The target is an NlpC/P60 domain-containing protein from a marine sediment metagenome.

Target sequence: MPNPLTDILRRNNIANEFVDYVKKWIGTPYTWAGDDFSSLDCSGLMMEGFKGIGEFDDAEDYSANGLYKLFKARKCVEPKKPYMGCLVFWLNKKGKAVHVAVMKDNHLLIHAAGGGQLTETIEDARRNNAYVKQRSLEKVAACRKRRYQQIYKIVDPFLIKKK

Starting nanobody, numbered sequentially: QVQLQESGGGLVQAGGSLRLSCAASGTTLSNNVNGWYRQAPGKEREFVATIDFDDYTEYADSVKGRFTISRDNAKNTVYLQMNSLKPEDTAVYYCAVVTNLLSYGTKGKLYWGQGTQVTVSS

Co-folded model of the target and the binder:
Amino acid sequence: MPNPLTDILRRNNIANEFVDYVKKWIGTPYTWAGDDFSSLDCSGLMMEGFKGIGEFDDAEDYSANGLYKLFKARKCVEPKKPYMGCLVFWLNKKGKAVHVAVMKDNHLLIHAAGGGQLTETIEDARRNNAYVKQRSLEKVAACRKRRYQQIYKIVDPFLIKKK
Amino acid sequence: QVQLQESGGGLVQAGGSLRLSCAASGTTLSNNVNGWYRQAPGKEREFVATIDFDDYTEYADSVKGRFTISRDNAKNTVYLQMNSLKPEDTAVYYCAVVTNLLSYGTKGKLYWGQGTQVTVSS
Repeated sequence: MPNPLTDILRRNNIANEFVDYVKKWIGTPYTWAGDDFSSLDCSGLMMEGFKGIGEFDDAEDYSANGLYKLFKARKCVEPKKPYMGCLVFWLNKKGKAVHVAVMKDNHLLIHAAGGGQLTETIEDARRNNAYVKQRSLEKVAACRKRRYQQIYKIVDPFLIKKK
Repeated sequence: QVQLQESGGGLVQAGGSLRLSCAASGTTLSNNVNGWYRQAPGKEREFVATIDFDDYTEYADSVKGRFTISRDNAKNTVYLQMNSLKPEDTAVYYCAVVTNLLSYGTKGKLYWGQGTQVTVSS
């Protein structure tokens, strides 16, 4: 017997499980081209979270823009304010999503930094992984707006708009 | 230690209006999803209205256009304005809240008030 409060509670449980899975990857290096390590990019991290909760098949692989388009097509809720389990997508000037993160709460996000563009050395990757397990949405947004002129959009992948 | 206190119920003639209030303590309602449910004798508790922390509202079809949910964050209180009341609206009305939605690590929990009786006479 679904009802709006029960649906929200179920959504909250699923979102917590998603964040649980994504947190396991904190500290994993990414995009060390020519290095010995395998790594995740920003959308790959989200895909591991979704596969961890049984949402996608192992064969499915979406880019950040692919996920953005998928959840827009599903009519997922687009909240004005972030909360745990929301995805945050950064859009370039052409409106394509080029980065994605998940909110741990209404301030902090978890992400794989910068799709290879921001990690130039093993030392840089290790410092980011060793010292920052999560980042402020406000700081990441300010940096990406200043450096790349990107804006962000918030989507709740676990709630669909009614109507 | 979340507590919800409903008030404003009573007896009213069909076509009349009532405003229910639900004052909360132990949680900040602006961080929660809040709702009203009702239960008539011999029936299951049914959804009436919700408001989320983005002020997004939903209503049961049976009350759309007649009932309005709202929230006063300064008073930590949610309201249900009930207009054009019908005998079929007679029920115990319950305030409800789902908490712990903003942050990872704490599971969401549903809390209920004690209920307030609304009786609509023909």

All structures and changes in binding described here are predictions, not measurements.

## Trial 1: F53→Y/S103→K

Relative to the starting design, F53→Y/S103→K is predicted to make the nanobody a better binder. In CDR2, F53 rests against target Y83; tyrosine keeps that contact, packs against target K81 and hydrogen-bonds to it through its own backbone. In CDR3, S103 only grazes the target, whereas lysine lies against target D105, plausibly helped by their opposite charges. The trial does not separate the two replacements, and both enter the baseline, the best design so far.

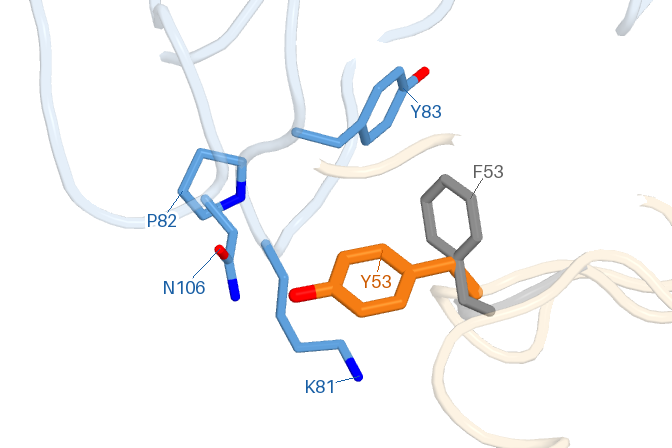
F53→Y, with the old side chain in gray, the new one in orange, and target K81, P82, Y83 and N106 in blue. Here and below, any dashes link polar atoms that lie close in one sampled model; the text counts only contacts that most of the models share.

## Trial 2: D54→S

After D54→S, the binder is expected to show about the same affinity as the baseline. Aspartate touches target P79 and K80 and hydrogen-bonds to the backbone of K80 and K81, while serine merely touches K81. Binder Y53 also trades its bond to target K81 for a bond and packing with target N106, which may compensate. The baseline keeps D54.

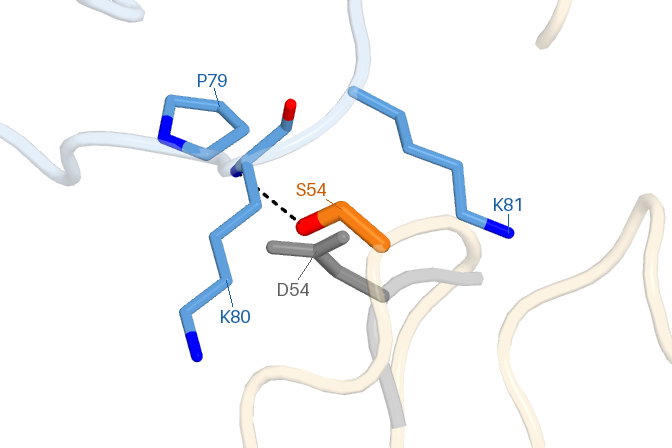
D54→S beside target P79, K80 and K81.

## Trial 3: G108→D

The G108→D variant is computed to bind far less tightly than the baseline. This CDR3 glycine hydrogen-bonds through its backbone to target N12. The variant cannot be placed reliably on the target, so its contacts are unknown, but a carboxylate may be hard to accommodate so near the target surface. Glycine stays.

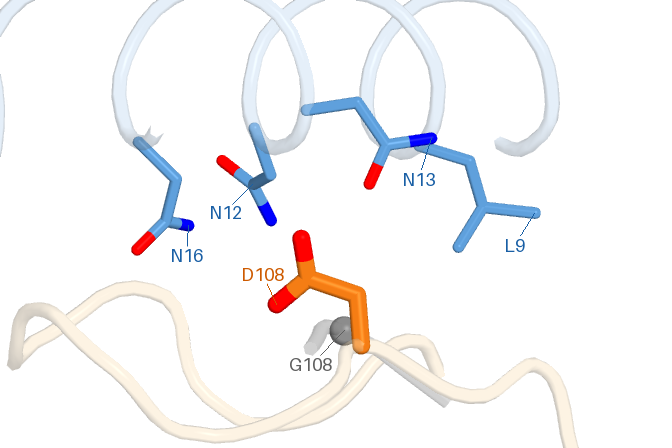
G108→D with target L9, N12, N13 and N16.

## Trial 4: Y53→F

Following Y53→F, the nanobody is predicted to bind more weakly. Phenylalanine still meets target Y83 but loses both the packing and the backbone hydrogen bond with target K81. Because binder K103 is unchanged, this reversal isolates a contribution from the tyrosine, which remains in the baseline.

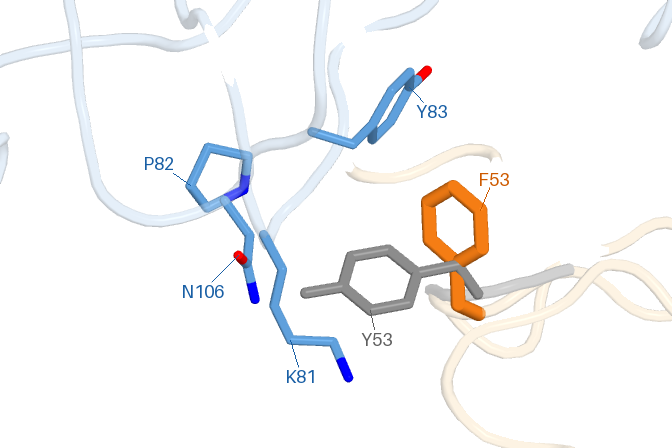
Y53→F among target K81, P82, Y83 and N106.

## Trial 5: G108→A

Relative to the baseline, G108→A gives a roughly equivalent binder in the prediction. Alanine preserves the backbone hydrogen bond to target N12 and adds packing against that residue. A methyl group evidently fits, suggesting that aspartate's difficulty lies in its charge or greater size. The replacement is not carried forward.

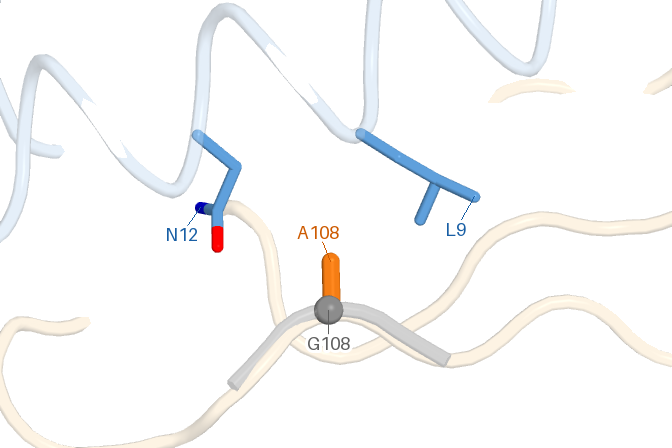
G108→A next to target L9 and N12.

## Trial 6: L102→K

After L102→K, the binder shows a large loss in predicted affinity. L102, in CDR3, pairs its backbone with those of target M84 and N106 and also packs against N106. No dependable model of the complex emerges with lysine. One interpretation is that a charge in this close-fitting segment is costly to strip of water and upsets the pairing. Leucine is retained.

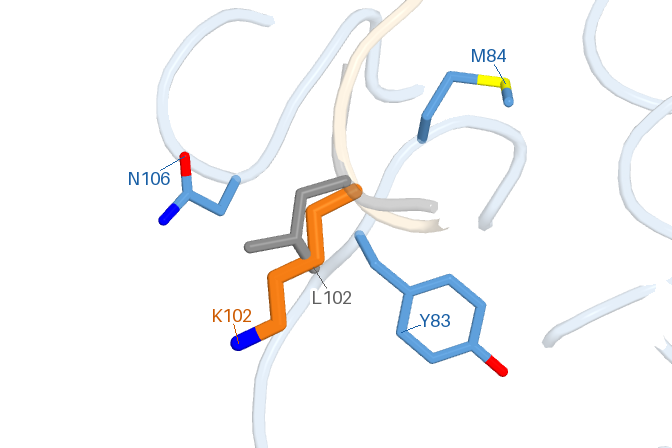
L102→K with target Y83, M84 and N106.

## Trial 7: Y56→D

The Y56→D variant is modelled as binding more tightly than the baseline. The CDR2 tyrosine only brushes target K162, whereas aspartate forms a salt bridge with target K80. Elsewhere, binder V98 gains contact with target I8, and binder G108 loses its bond to target N12. Exchanging a little-used ring for a complementary charge probably explains the gain, and D56 joins the baseline.

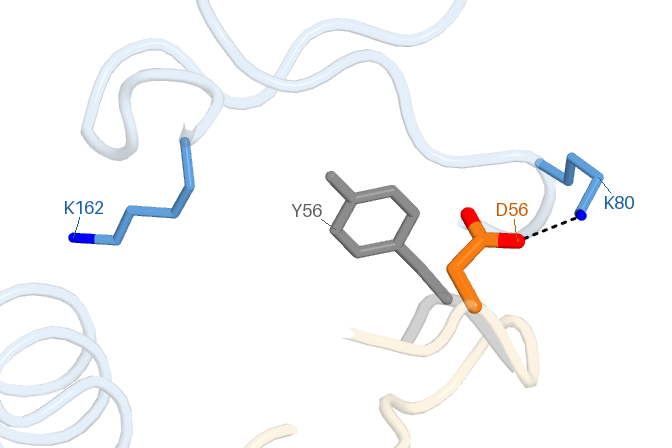
Y56→D with target K80 and K162.

## Trial 8: Y53→F

Following Y53→F, now in the presence of binder D56, the nanobody is expected to bind much more weakly. Phenylalanine keeps the contact with target Y83 and the backbone bond to target K81, but no longer packs against K81. The salt bridge from D56 to target K80 also disappears, as does the packing of binder L102 on target N106. Contacts gained by CDR3 with target N12 and N16 apparently cannot compensate. Tyrosine stays.

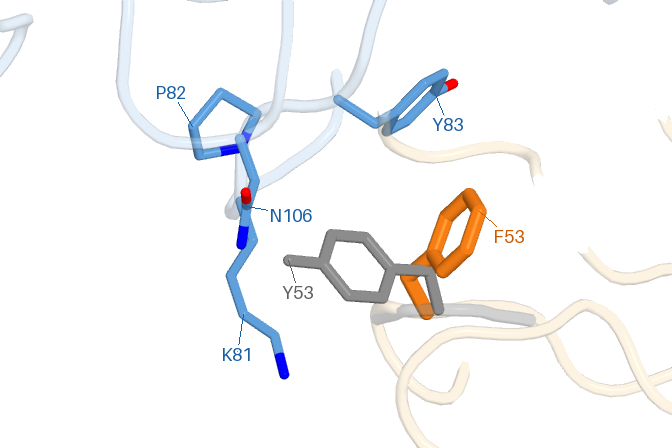
Y53→F beside target K81, P82, Y83 and N106.

## Trial 9: N100→G

Relative to the baseline, N100→G is computed to make a better binder. Neither residue has more than a glancing contact with the target, but the CDR3 neighbours rearrange. The backbone of binder T99 now bonds to target N12, while binder L101 leaves target I8 for target Y83 and pairs its backbone with that of target M84. Glycine's conformational freedom probably lets the loop settle more closely. G100 enters the baseline.

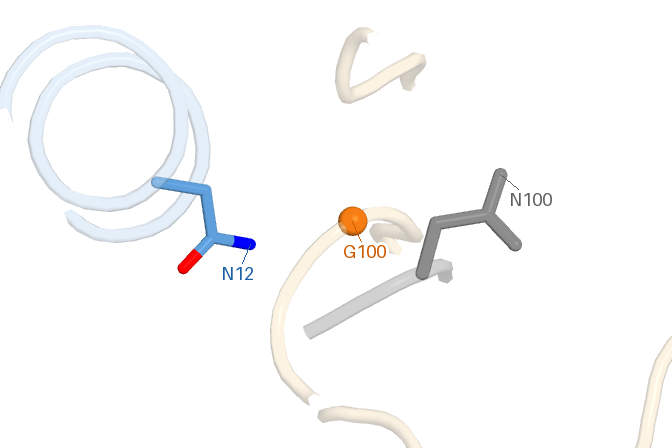
N100→G near target N12.

## Trial 10: Y53→F/G108→S

After Y53→F/G108→S, the binder is predicted to suffer a large loss in affinity. Phenylalanine keeps the tyrosine's contacts. G108, whose backbone now bonds to target N13, gives way to a serine that touches and hydrogen-bonds to target N12. The backbone bond to N12 passes from binder T99 to G100, and binder L101 returns from target Y83 to I8. This partial undoing of the loop's rearrangement may matter, but the trial cannot apportion the loss. Neither replacement is kept.

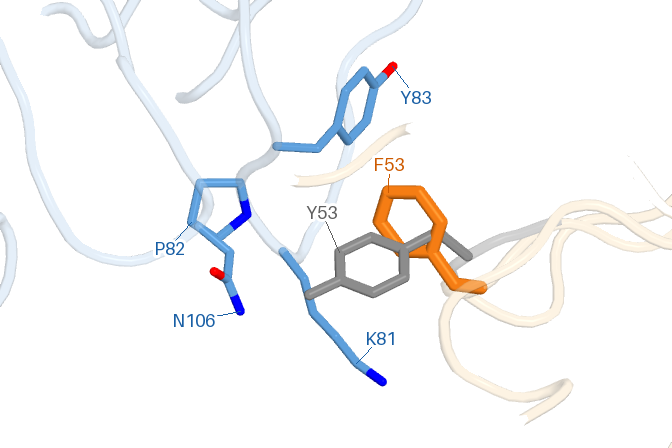
The Y53→F replacement with target K81, P82, Y83 and N106.

## Trial 11: Y53→F

The variant carrying Y53→F alone is modelled as binding less tightly than the baseline. Both rings lie against target K81 and Y83, and the backbone bond to K81 persists, so the contacts do not explain the difference. The loss is smaller than in the preceding trial, suggesting that binder S108 adds a cost there. Y53 is retained.

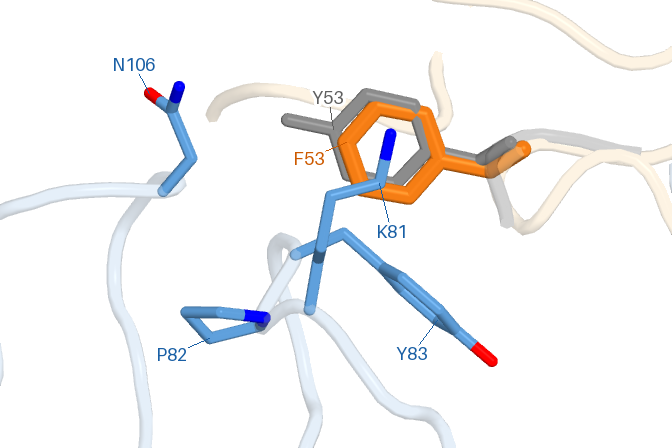
Y53→F shown against target K81, P82, Y83 and N106.

## Trial 12: L101→F

Following L101→F, the nanobody is expected to bind more weakly. Phenylalanine touches target N12 and Y83 as leucine does, but the backbone pairing with target M84 is absent. The larger, rigid ring gains no new partner and may fit this space less well than a branched aliphatic chain. The baseline keeps leucine.

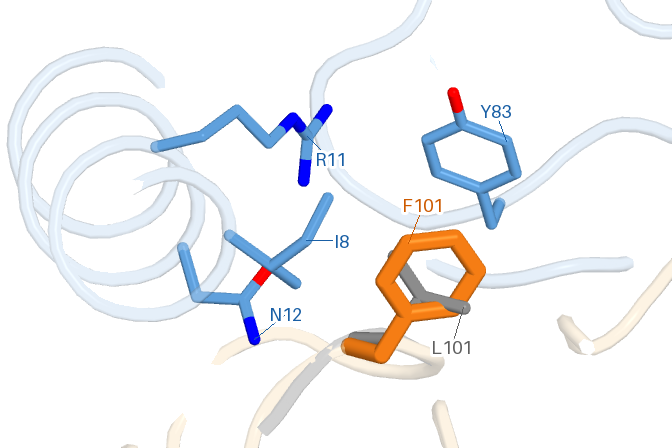
L101→F among target I8, R11, N12 and Y83.

## Trial 13: L101→S/Y104→H

Relative to the baseline, L101→S/Y104→H is predicted to make a far poorer binder. Serine keeps the backbone pairing with target M84 and hydrogen-bonds to target N12, but gives up leucine's packing on N12 and Y83. Histidine reproduces the tyrosine's contacts with target N16, V19, D20, K23 and K104, including the hydrogen bonds. CDR2 also shifts around target K80 and K81. Lost nonpolar packing is a plausible cause, although the smaller ring may contribute too. Both replacements are dropped.

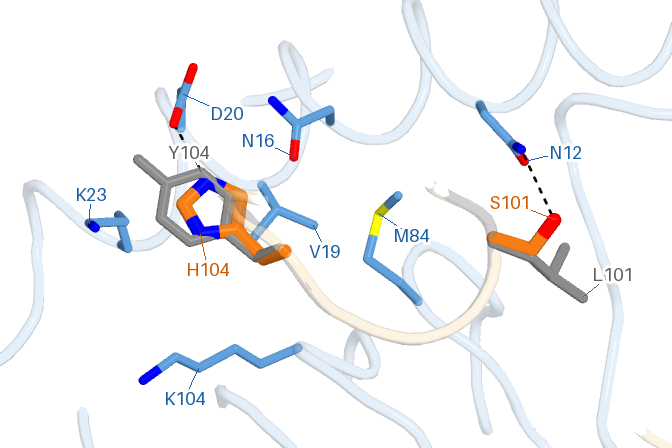
L101→S/Y104→H with target N12, N16, V19, D20, K23, M84 and K104.

## Trial 14: L110→M

After L110→M, computed affinity is about level with the baseline. Both side chains rest on target L5 from the end of CDR3, and their similar size and nonpolar character probably make them interchangeable here. Leucine remains.

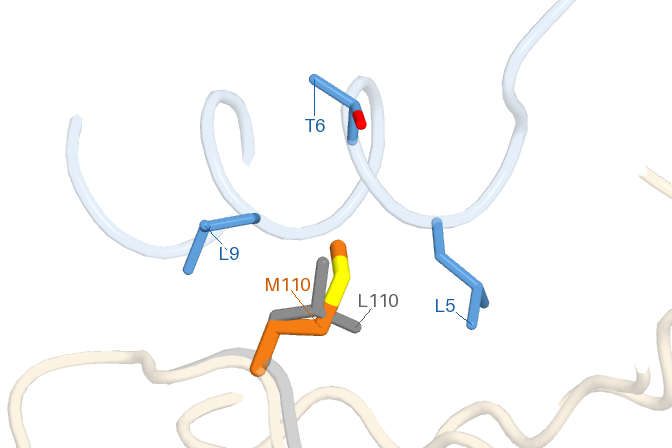
L110→M beside target L5, T6 and L9.

## Trial 15: E58→Q/L110→F

The E58→Q/L110→F variant is predicted to bind less tightly than the baseline. In CDR2, glutamine packs against target K162, which glutamate scarcely reaches, while phenylalanine adds target L9 to the existing contact with L5. Added contact thus does not ensure a gain. Removing a negative charge near a lysine or crowding the target helix could each be responsible, and neither replacement is adopted.

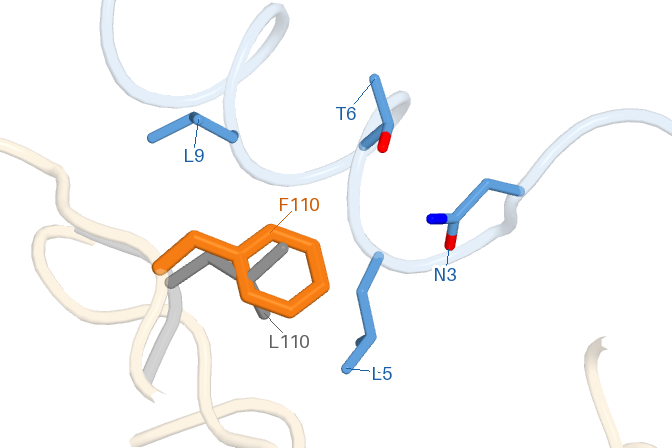
L110→F with target N3, L5, T6 and L9.

## Trial 16: L101→F/L102→I

Following L101→F/L102→I, the nanobody is computed to bind more weakly. Phenylalanine still meets target N12 and Y83, isoleucine still meets target N106, and the backbone pairing survives, so the contacts offer no explanation. L101→F is unfavorable alone and may suffice to account for the result, leaving the effect of isoleucine uncertain. Both leucines stay.

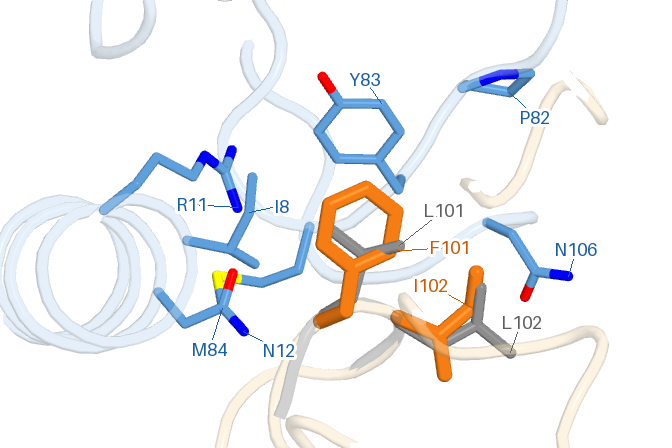
L101→F/L102→I among target I8, R11, N12, P82, Y83, M84 and N106.

## What the target asks of a binder

The best design carries F53→Y/Y56→D/N100→G/S103→K. It is predicted to bind far better than the starting nanobody, and its interface is modelled with confidence.

Final sequence: QVQLQESGGGLVQAGGSLRLSCAASGTTLSNNVNGWYRQAPGKEREFVATIDYDDDTEYADSVKGRFTISRDNAKNTVYLQMNSLKPEDTAVYYCAVVTGLLKYGTKGKLYWGQGTQVTVSS

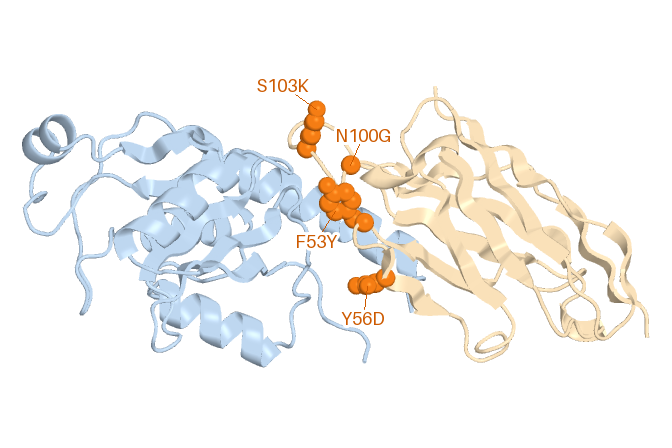
The whole final complex, with the target in pale blue, the binder in pale orange and the side chains that differ from the start as orange spheres.

The predictions favor a nonpolar surface over target P4, L5, I8 and L9, supplied here by binder V33, Y37, F47, T50, V98 and L110. Of these, only position 110 is varied, and methionine serves about as well as leucine.

Along the target loop from P79 to Y83, they favor tyrosine at binder position 53, consistently over phenylalanine, and aspartate at 56 to pair with target K80. Binder position 54 accepts either aspartate or serine.

In CDR3, the favored arrangement has glycine at 100 followed by leucines at 101 and 102, whose backbones pair with the target at M84 and N106. Binder K103 lies beside target D105, and binder Y104 spans the target helix from N16 to K23 while bonding to D20, though neither contribution is tested alone. Binder position 108 does best with glycine or alanine.

The predictions argue against lysine at binder position 102, aspartate or probably serine at 108, and phenylalanine at 53 or 101. They also disfavor the combinations L101→S/Y104→H and E58→Q/L110→F, without singling out either member of each pair.